The target was a winged helix-turn-helix domain-containing protein from Holdemanella.

Target sequence: MLKENIVDDSYLQFQDILLNKKEETLSCKNIKYQLSKYECSILSLLIRSELNTVPIWLVIEKVWQNMVDVDVKTVSLYISYVNRKLKALDSKAYIKFDEENIELCVNI

Starting nanobody, numbered sequentially along its chain: QVQLVESGGGLVQAGGSLRLSCAASGRTATLLAMAWFRQAPGKEREFVAAVLKSGSTKYADSVKGRFTISRDNAKNTVFLQMNSLKPEDTAVYYCAASIRYRLRTSEDYYDYWGQGTQVTVSS

Backbone model:
Amino acid sequence: MLKENIVDDSYLQFQDILLNKKEETLSCKNIKYQLSKYECSILSLLIRSELNTVPIWLVIEKVWQNMVDVDVKTVSLYISYVNRKLKALDSKAYIKFDEENIELCVNI
Amino acid sequence: QVQLVESGGGLVQAGGSLRLSCAASGRTATLLAMAWFRQAPGKEREFVAAVLKSGSTKYADSVKGRFTISRDNAKNTVFLQMNSLKPEDTAVYYCAASIRYRLRTSEDYYDYWGQGTQVTVSS
């Protein structure tokens, strides 16, 4: 029973997208794209967060884990990478960015 | 496009306390680290303390246990509470800010600087 209940910490779903954290892939409508480690970490953090919203400084702390000197511009760049992949997947999802927060949103 | 303005300096007796404030204005959301430096007459500017937007802090050994840095992110203000002041704490104190998220002690890490506020500790 306990062995069988550890099915799936690898997968996170939000609306029409499925994130596979183990393979670092993002899929929508049977189309799949590979993510970089940072792109995968950003989406994982957003999907798990309350209201799918995270302040920028926490994104840096969780994703880069204080390994490098990261600024808001670097976060913006990776958000743009994820958004391009979401658009290419024809997903309803997108990440809204301002200098304070990022938010995983649905565009209807 | 960031401006930093220090306040709260002045003359105080040894053993006394002062609280410095630094108000940031302009494009302040990008200020991920803020710090205090000081420069005594005839000396190089030296690191005092730094704080990240998370509240994590770093202190120079000479002030640890006596000084406390903090920040109010909503008001874009950083503070330095200075207790048990000594004459060797006499200096111009400078507020500094960085757009990068790390506690660093080198001056060149900080992108913006205030004009400084004089702190004088008398015997």
């Amino acid at each position: 029973m306990l062995k069988e209940n550890i099915v799936d910490d690898s997968y996170l779903q939000f609306q029409d997208i499925l994130l596979n954290k183990k393979e670092e892939t993002l899929s929508c409508k049977n189309i799949k794209y590979q993510l970089s480690k940072y792109e995968c970490s950003i989406l994982s953090l957003l999907i798990r967060s309350e209201l799918n919203t995270v302040p920028i400084w926490l994104v840096i702390e969780k994703v880069w884990q204080n390994m490098v000197d990261v600024d808001v511009k670097t976060v913006s760049l990776y958000i743009s990478y994820v958004n391009r992949k979401l658009k290419a997947l024809d997903s309803k999802a997108y990440i809204k960015f301002d200098e304070e927060n990022i938010e995983l949103c649905v565009n209807i | 496009q960031v401006q930093l303005v220090e306040s709260g300096g002045g003359l105080v007796q040894a053993g006394g306390s002062l609280r410095l404030s630094c108000a940031a204005s302009g494009r302040t959301a990008t200020l991920l680290a803020m710090a205090w430096f000081r420069q005594a007459p005839g000396k190089e500017r030296e690191f005092v303390a730094a704080v990240l937007k998370s509240g994590s802090t770093k202190y120079a050994d000479s002030v640890k246990g006596r000084f406390t840095i903090s920040r109010d992110n909503a008001k874009n203000t950083v503070f330095l509470q200075m207790n048990s002041l000594k004459p060797e704490d006499t200096a111009v104190y400078y507020c500094a800010a960085s757009i990068r998220y790390r506690l660093r002690t080198s001056e060149d890490y900080y992108d913006y600087w205030g004009q400084g506020t004089q702190v004088t500790v008398s015997s």

All the structures and binding effects described here were computed, and none was measured.

The first variant was R102→Y, in the nanobody's CDR3. The arginine lay against target D69, formed a salt bridge with it, and hydrogen-bonded to the backbone of target N66. When binding was modelled, the result was a large loss relative to the starting design, which remained the baseline. The variant had no reliable bound structure in which to inspect the tyrosine. A broad, rigid ring may fit poorly against this target loop, although the mutation changed shape and charge together.

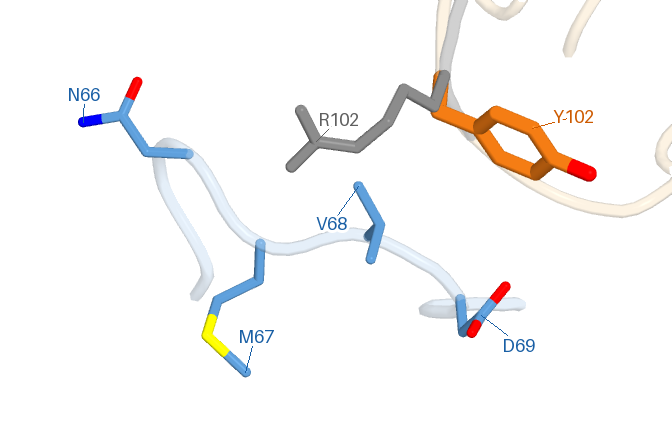
R102→Y beside target N66, M67, V68 and D69, with the old side chain in gray, the new one in orange and target residues in blue. The close-ups each come from a single predicted structure, whose polar contacts are dashed; the description keeps to bonds found in a majority of the models.

L32→S + S54→A + Y101→Q altered all three CDRs. Binder L32 rested on target V72, and binder S54 on target W57. Binder Y101 lay against target W57, I60 and E61, hydrogen-bonded to E61, and made a backbone-to-backbone hydrogen bond with target V70. Per the model, binding moved sharply downward from the baseline. The nanobody could no longer be placed with confidence. Trading two large, mostly hydrophobic side chains for smaller polar ones plausibly removed important packing, but no single mutation could be blamed.

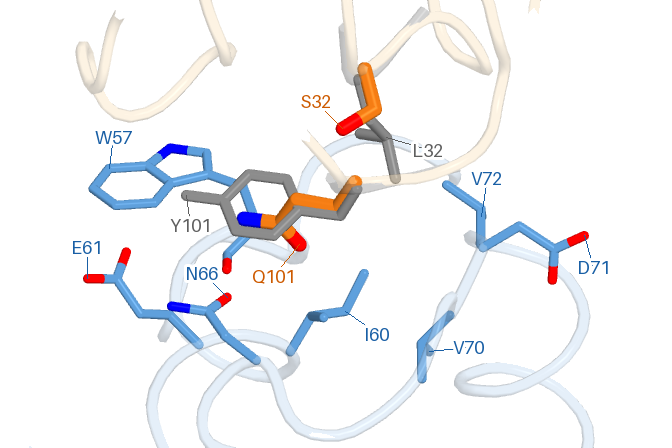
Y101→Q and L32→S laid onto the baseline pose, near target W57, I60, E61, V70 and V72.

In T30→V + R100→K, the CDR1 threonine had been touching target V72 and E99, and the CDR3 arginine had been touching target D69. This variant behaved as an improved binder in the prediction and became the baseline. Both new residues kept their predecessors' partners, so the contacts did not explain the gain. The mutations were conservative: valine keeps threonine's branched shape with a methyl in place of the hydroxyl, and lysine keeps a positive charge beside an acidic loop.

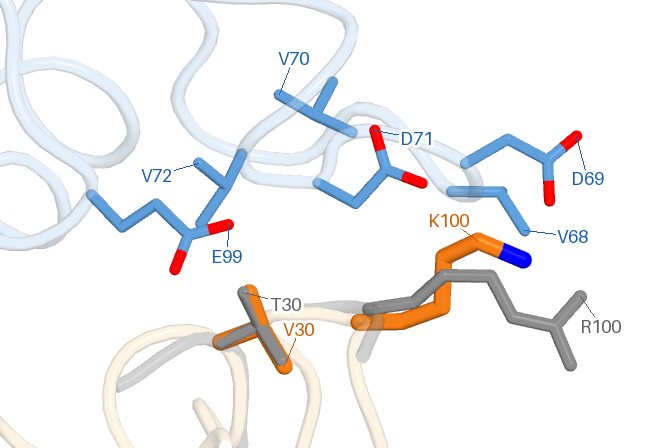
R100→K and T30→V with target V68, D69, V70, D71, V72 and E99.

S54→G removed the CDR2 side chain that leaned on target W57. If I had to sum up its predicted binding in a word, it would be better, and the glycine was carried forward. G54 only grazed the tryptophan. Elsewhere, binder K100 gained a salt bridge with target D71 and binder R102 settled against target D69, while binder R27 lost its packing against target E99. Glycine takes up the least room and allows backbone angles that other residues resist, so it may have let the loops seat more comfortably.

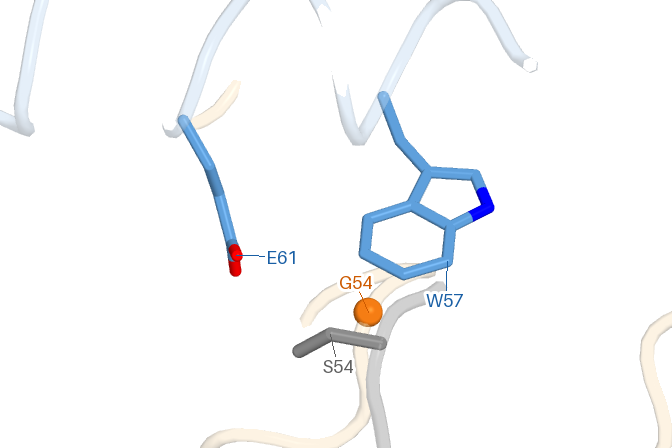
S54→G beside target W57 and E61.

Next came G54→S + I99→T + K100→R. In the baseline, G54 skimmed target W57, I99 in CDR3 rested on target D71, and K100 touched target D69 while pairing with D71. Computed binding showed a loss relative to the baseline. The serine again leaned on W57, but the threonine hardly reached target V70, D71 and V72, and the arginine touched D69 without bridging to D71. Binder R27 regained packing on target E99, whereas binder L32, Y101 and R102 lost theirs on target D71, E61 and D69, respectively. Such scattered changes suggested a shift across the interface.

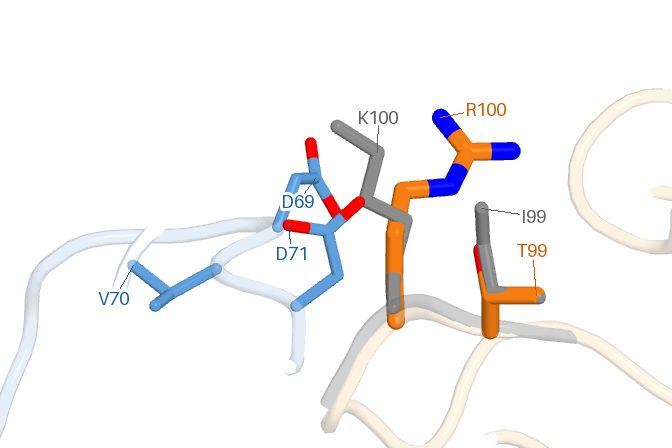
K100→R and I99→T with target D69, V70 and D71.

R27→F + S56→Y + Y109→L replaced a CDR1 arginine that formed a salt bridge with target E99, a CDR2 serine that brushed target E61, and a CDR3 tyrosine that brushed target D69. Modelled binding moved far below the baseline. No dependable pose emerged, leaving the cause open. One possibility was that a new aromatic ring crowded the edge of the interface.

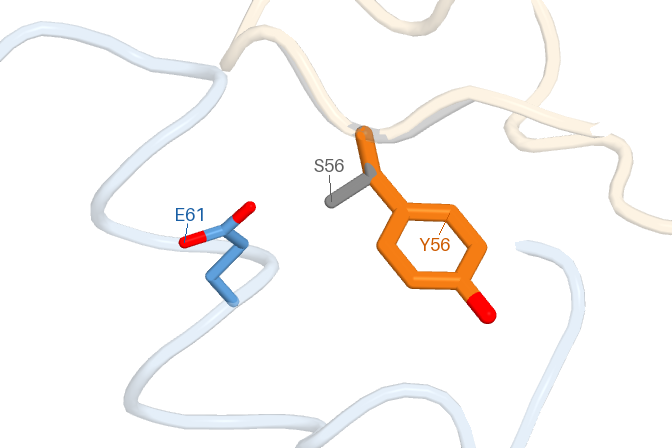
S56→Y laid onto the baseline pose, beside target E61.

I99→L + R102→E changed the isoleucine resting on target D71 and reversed the charge of the arginine that lay against and paired with target D69. The variant behaved, in the model, as a binder about equivalent to the baseline, and it was not adopted. L99 made only glancing contacts. E102 lay against target V68 and hydrogen-bonded to the backbone of D69, despite sitting near that residue's negative charge, and binder R104 lost its own salt bridge to D69. The new contacts may have offset the losses. Positive charge at position 102 thus looked dispensable in this setting, making shape a likelier explanation for the earlier tyrosine result.

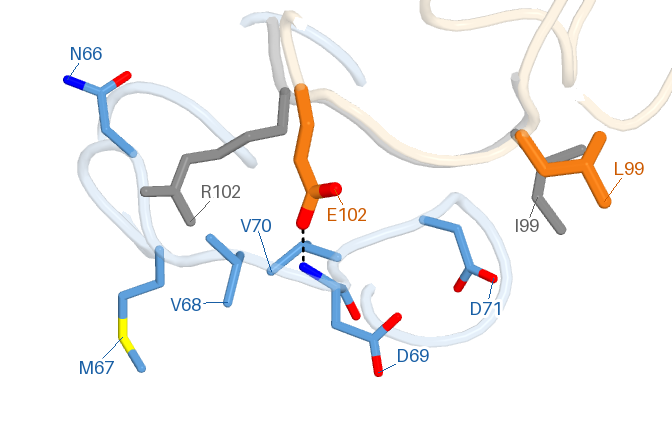
R102→E and I99→L along the target loop from N66 to D71.

Before R27→H + A29→S + Y109→R, binder R27 paired with target E99, its CDR1 neighbour A29 touched target E99 and E100, and binder Y109 scarcely met target D69. In a word, the prediction was better, and all three mutations entered the baseline. S29 lay against E99 and hydrogen-bonded to it, while H27 and R109 had only faint contact with E99 and D69, respectively. A small hydroxyl donor suits a carboxylate and may have made up for the lost salt bridge, but the serine's contribution was not isolated.

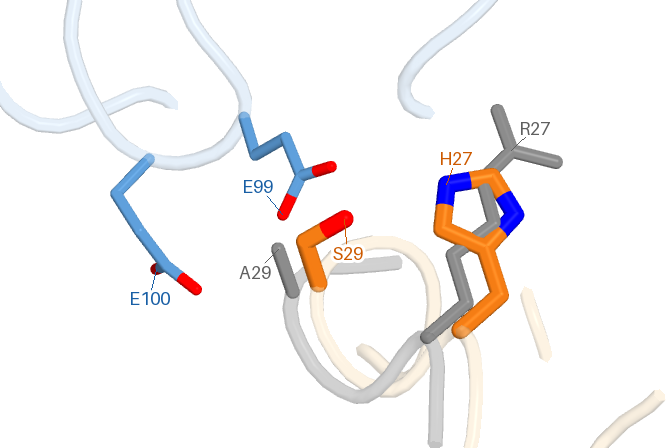
A29→S and R27→H beside target E99 and E100.

The combination G54→S + I99→T + K100→R was then tried on this new baseline. As before, the glycine skimmed target W57, the isoleucine rested on target D71, and the lysine touched target D69 and paired with D71. The computed result for binding was a loss. S54 pressed on W57 and T99 made little contact, but this time R100 kept the D71 salt bridge, touched both aspartates and hydrogen-bonded to the D69 backbone. Since the combination fared worse with or without that bridge, suspicion fell more naturally on positions 54 and 99.

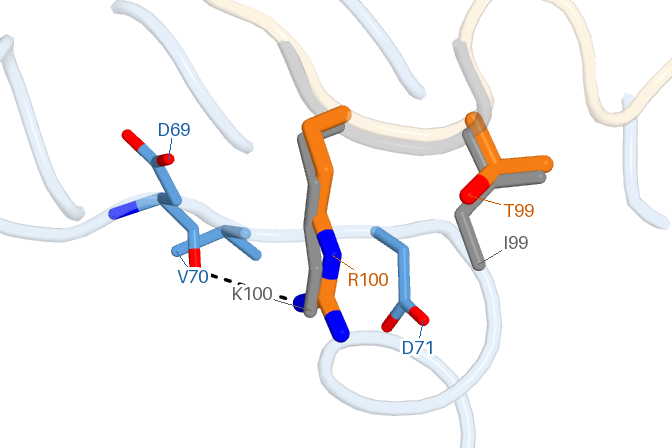
K100→R and I99→T beside target D69, V70 and D71.

S56→R put a long, positive side chain at a CDR2 position that had no consistent contact with the target. Per the model, binding moved neither up nor down to any clear degree, and the baseline kept its serine. R56 formed a salt bridge with target E61, and binder S29 picked up contact with target E100. An ion pair at the rim of an interface often earns little, because both partners give up water and freedom of movement, and that may have happened here.

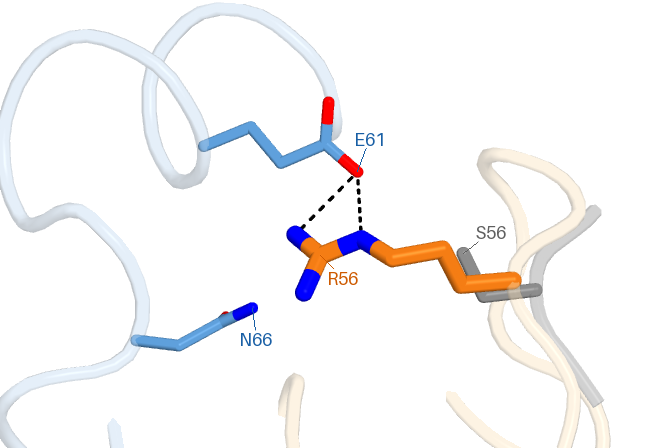
S56→R with target E61 and N66.

S29→F replaced the CDR1 serine that touched and hydrogen-bonded to target E99. This variant was predicted to be a compromised binder compared with the baseline. The phenylalanine still lay against E99, but the hydrogen bond was gone. A nonpolar ring offers a carboxylate little in return for covering it, so the result suggested that a small polar residue suited this position better.

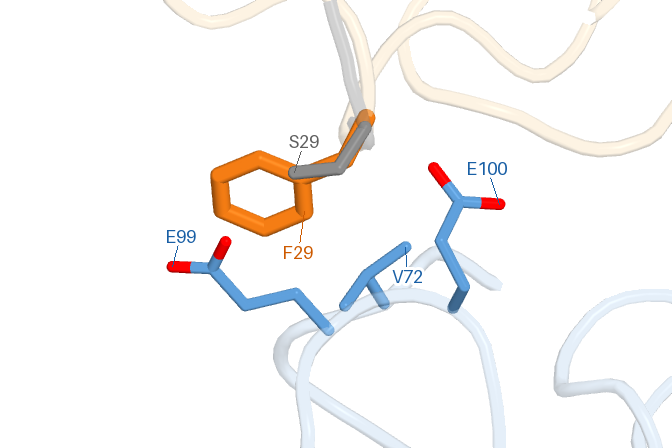
S29→F with target V72, E99 and E100.

G54→I introduced a branched hydrophobic side chain where glycine had only grazed target W57. Summed up briefly, predicted binding was far worse than the baseline's, and no trustworthy bound arrangement was found. Isoleucine can pack well against tryptophan when there is room. Here it probably lacked the space, or restricted the CDR2 backbone too much.

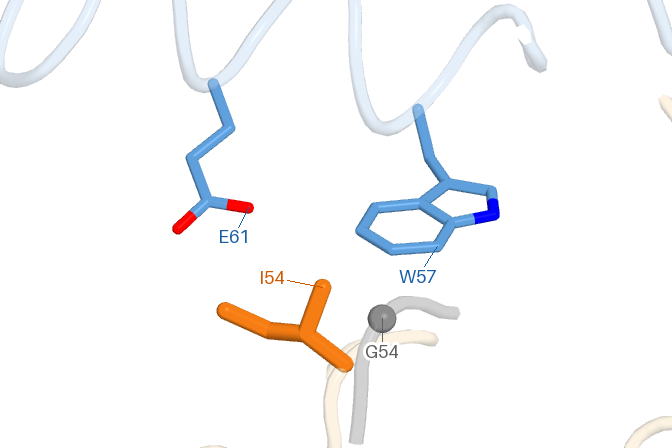
G54→I beside target W57 and E61.

G54→S, now on its own, returned the starting residue to that same spot at the edge of target W57. Examined for binding, it gave a predicted loss relative to the baseline. The serine made fuller contact with W57, which showed that added contact need not be favorable. This agreed with the earlier gain from S54→G, and suggested that the serine contributed to both losses with G54→S + I99→T + K100→R.

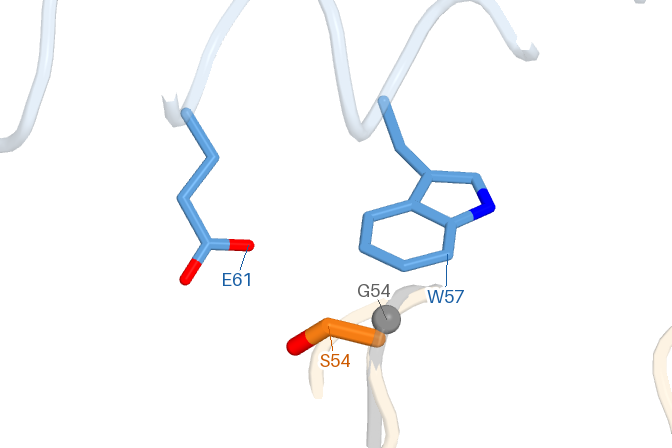
G54→S beside target W57 and E61.

Y101→D changed the CDR3 tyrosine that lay across target W57, I60 and E61 and hydrogen-bonded to E61 and the backbone of target V70. In the model, binding fell steeply from the baseline, and the complex was too uncertain to read contacts from. Aspartate is too short to replace the ring's packing and would bring negative charge near E61, so both effects probably counted. The earlier variant containing Y101→Q had also lacked this ring.

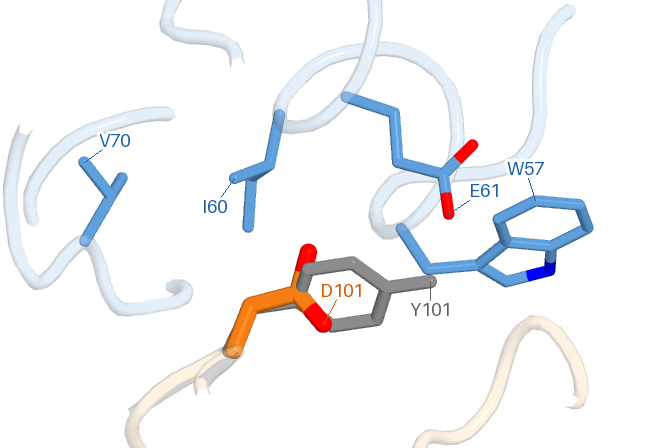
Y101→D laid onto the baseline pose, among target W57, I60, E61 and V70.

L32→I exchanged the CDR1 leucine resting on target D71 and V72 for its isomer. The variant behaved as a severely compromised binder in the prediction, and the baseline stood. There was no well-defined pose to examine. Because the two residues match in size and are similarly hydrophobic, shape was the likely issue: isoleucine branches closer to the backbone and may not fit the space that leucine filled.

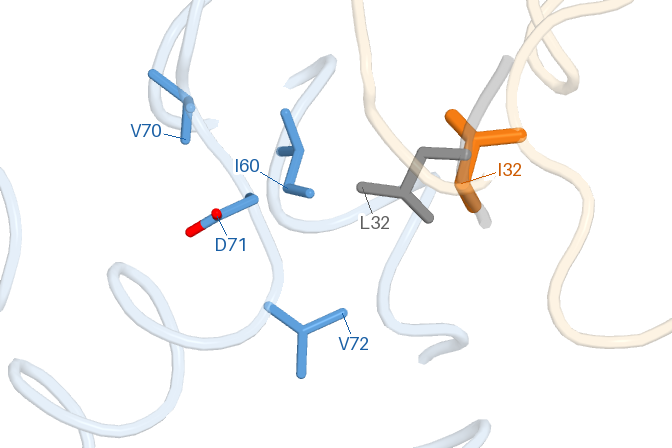
L32→I with target I60, V70, D71 and V72.

G54→N placed a polar amide where the CDR2 glycine had skimmed target W57. The short verdict on its computed binding was much worse than the baseline. The asparagine nevertheless lay against W57 and hydrogen-bonded to target E61. Those contacts did not explain the loss, and I would infer that accommodating the side chain cost more than they repaid.

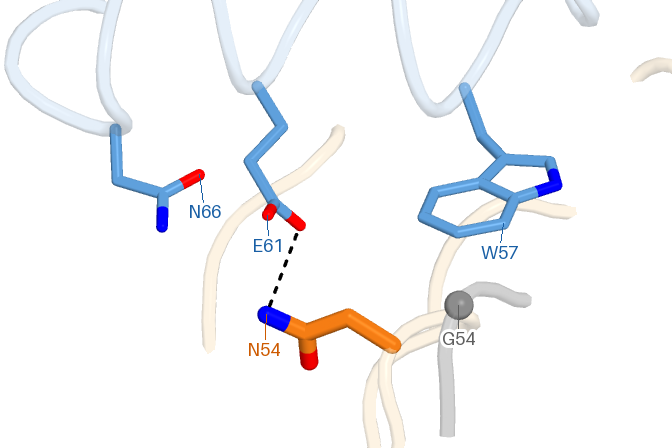
G54→N with target W57, E61 and N66.

S29→K + L32→P changed two CDR1 residues, the serine hydrogen-bonded to target E99 and the leucine lying on target D71 and V72. The modelled result was a large loss of binding relative to the baseline, with no convincing placement of the nanobody. Lysine could in principle pair with E99, but proline constrains the backbone and lacks leucine's reach. The sensitivity seen with L32→I made proline a reasonable suspect, although the two mutations were not separated.

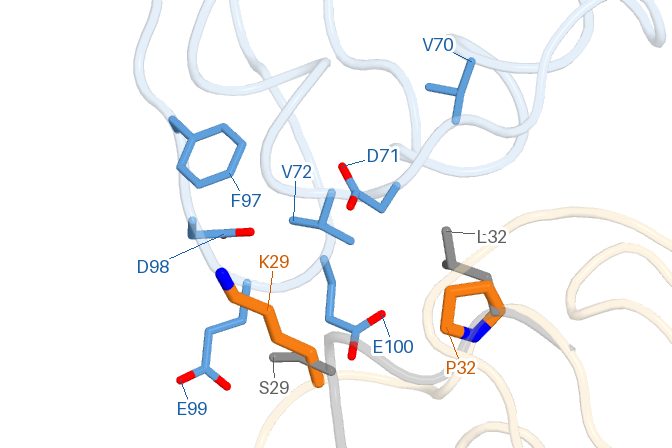
S29→K and L32→P laid onto the baseline pose, near target D71, V72, E99 and E100.

G54→T added a small, branched, hydroxyl-bearing side chain in place of the glycine that brushed target W57. Per the model, binding moved a long way downward from the baseline, and the threonine's contacts could not be assigned reliably. Like isoleucine, threonine branches next to the backbone, and their similar outcomes pointed to bulk or loop geometry more than polarity.

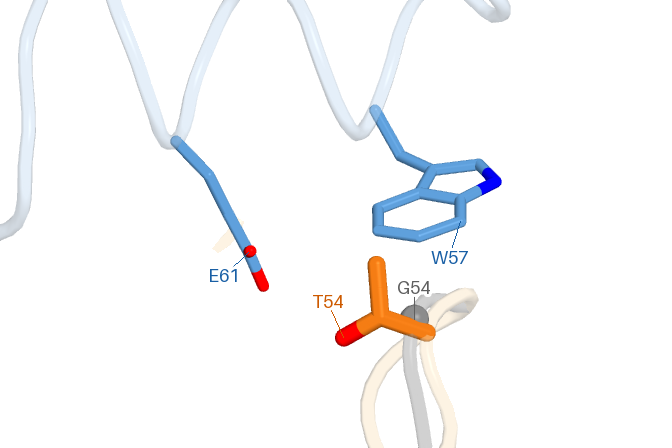
G54→T laid onto the baseline pose, beside target W57 and E61.

G54→D put a negative charge at the same position, where glycine had made only slight contact with target W57. This variant was predicted to be a far poorer binder than the baseline, and its pose was unresolved. Repulsion from the acidic target surface may have added to the problem. Neutral replacements had also lost, however, so the simplest reading was that this position favored having no side chain.

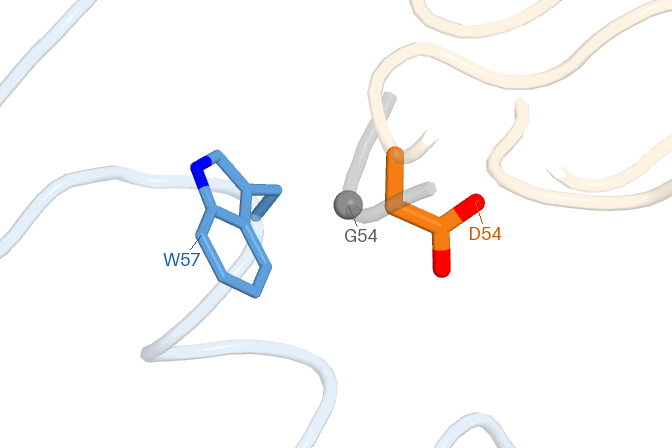
G54→D beside target W57.

The best design overall was the baseline established by R27→H + A29→S + Y109→R, which also carried T30→V + R100→K and S54→G. Its predicted binding was far better than the starting nanobody's, and its interface was modelled with confidence.

Final sequence: QVQLVESGGGLVQAGGSLRLSCAASGHTSVLLAMAWFRQAPGKEREFVAAVLKGGSTKYADSVKGRFTISRDNAKNTVFLQMNSLKPEDTAVYYCAASIKYRLRTSEDRYDYWGQGTQVTVSS

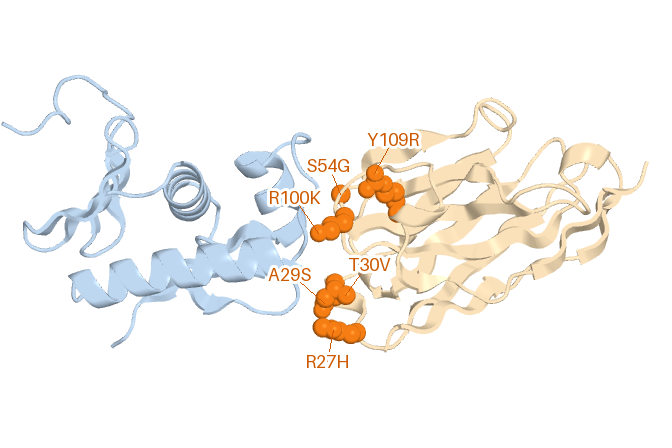
The whole final complex, with the target in pale blue, the binder in pale orange and the side chains that differ from the start as orange spheres.

Taken together, the predictions favored a binder that combined closely fitted packing with polar partners for the target's acidic loops. Single mutations gave the strongest support to three binder positions. These were tyrosine at 101, lying across target W57, I60 and E61 with its backbone bonded to target V70; leucine at 32, against target D71 and V72; and glycine at 54, beside W57. At position 29, a small hydrogen-bond donor facing target E99 was preferred to an aromatic ring.

Around these, binder I99 rested on target D71, binder K100 formed a salt bridge with D71, and binder R102 and R104 paired with target D69. Binder K53 touched target W57 and paired with target E100, though neither it nor R104 was ever mutated. Positive side chains suited this surface, but charge alone was a poor guide, since an added salt bridge at 56 and a variant with reversed charge at 102 both came out about level. The predictions argued for avoiding side chains at 54, an aromatic ring at 29 or 102, loss of the ring at 101, and even a subtle change of shape at 32.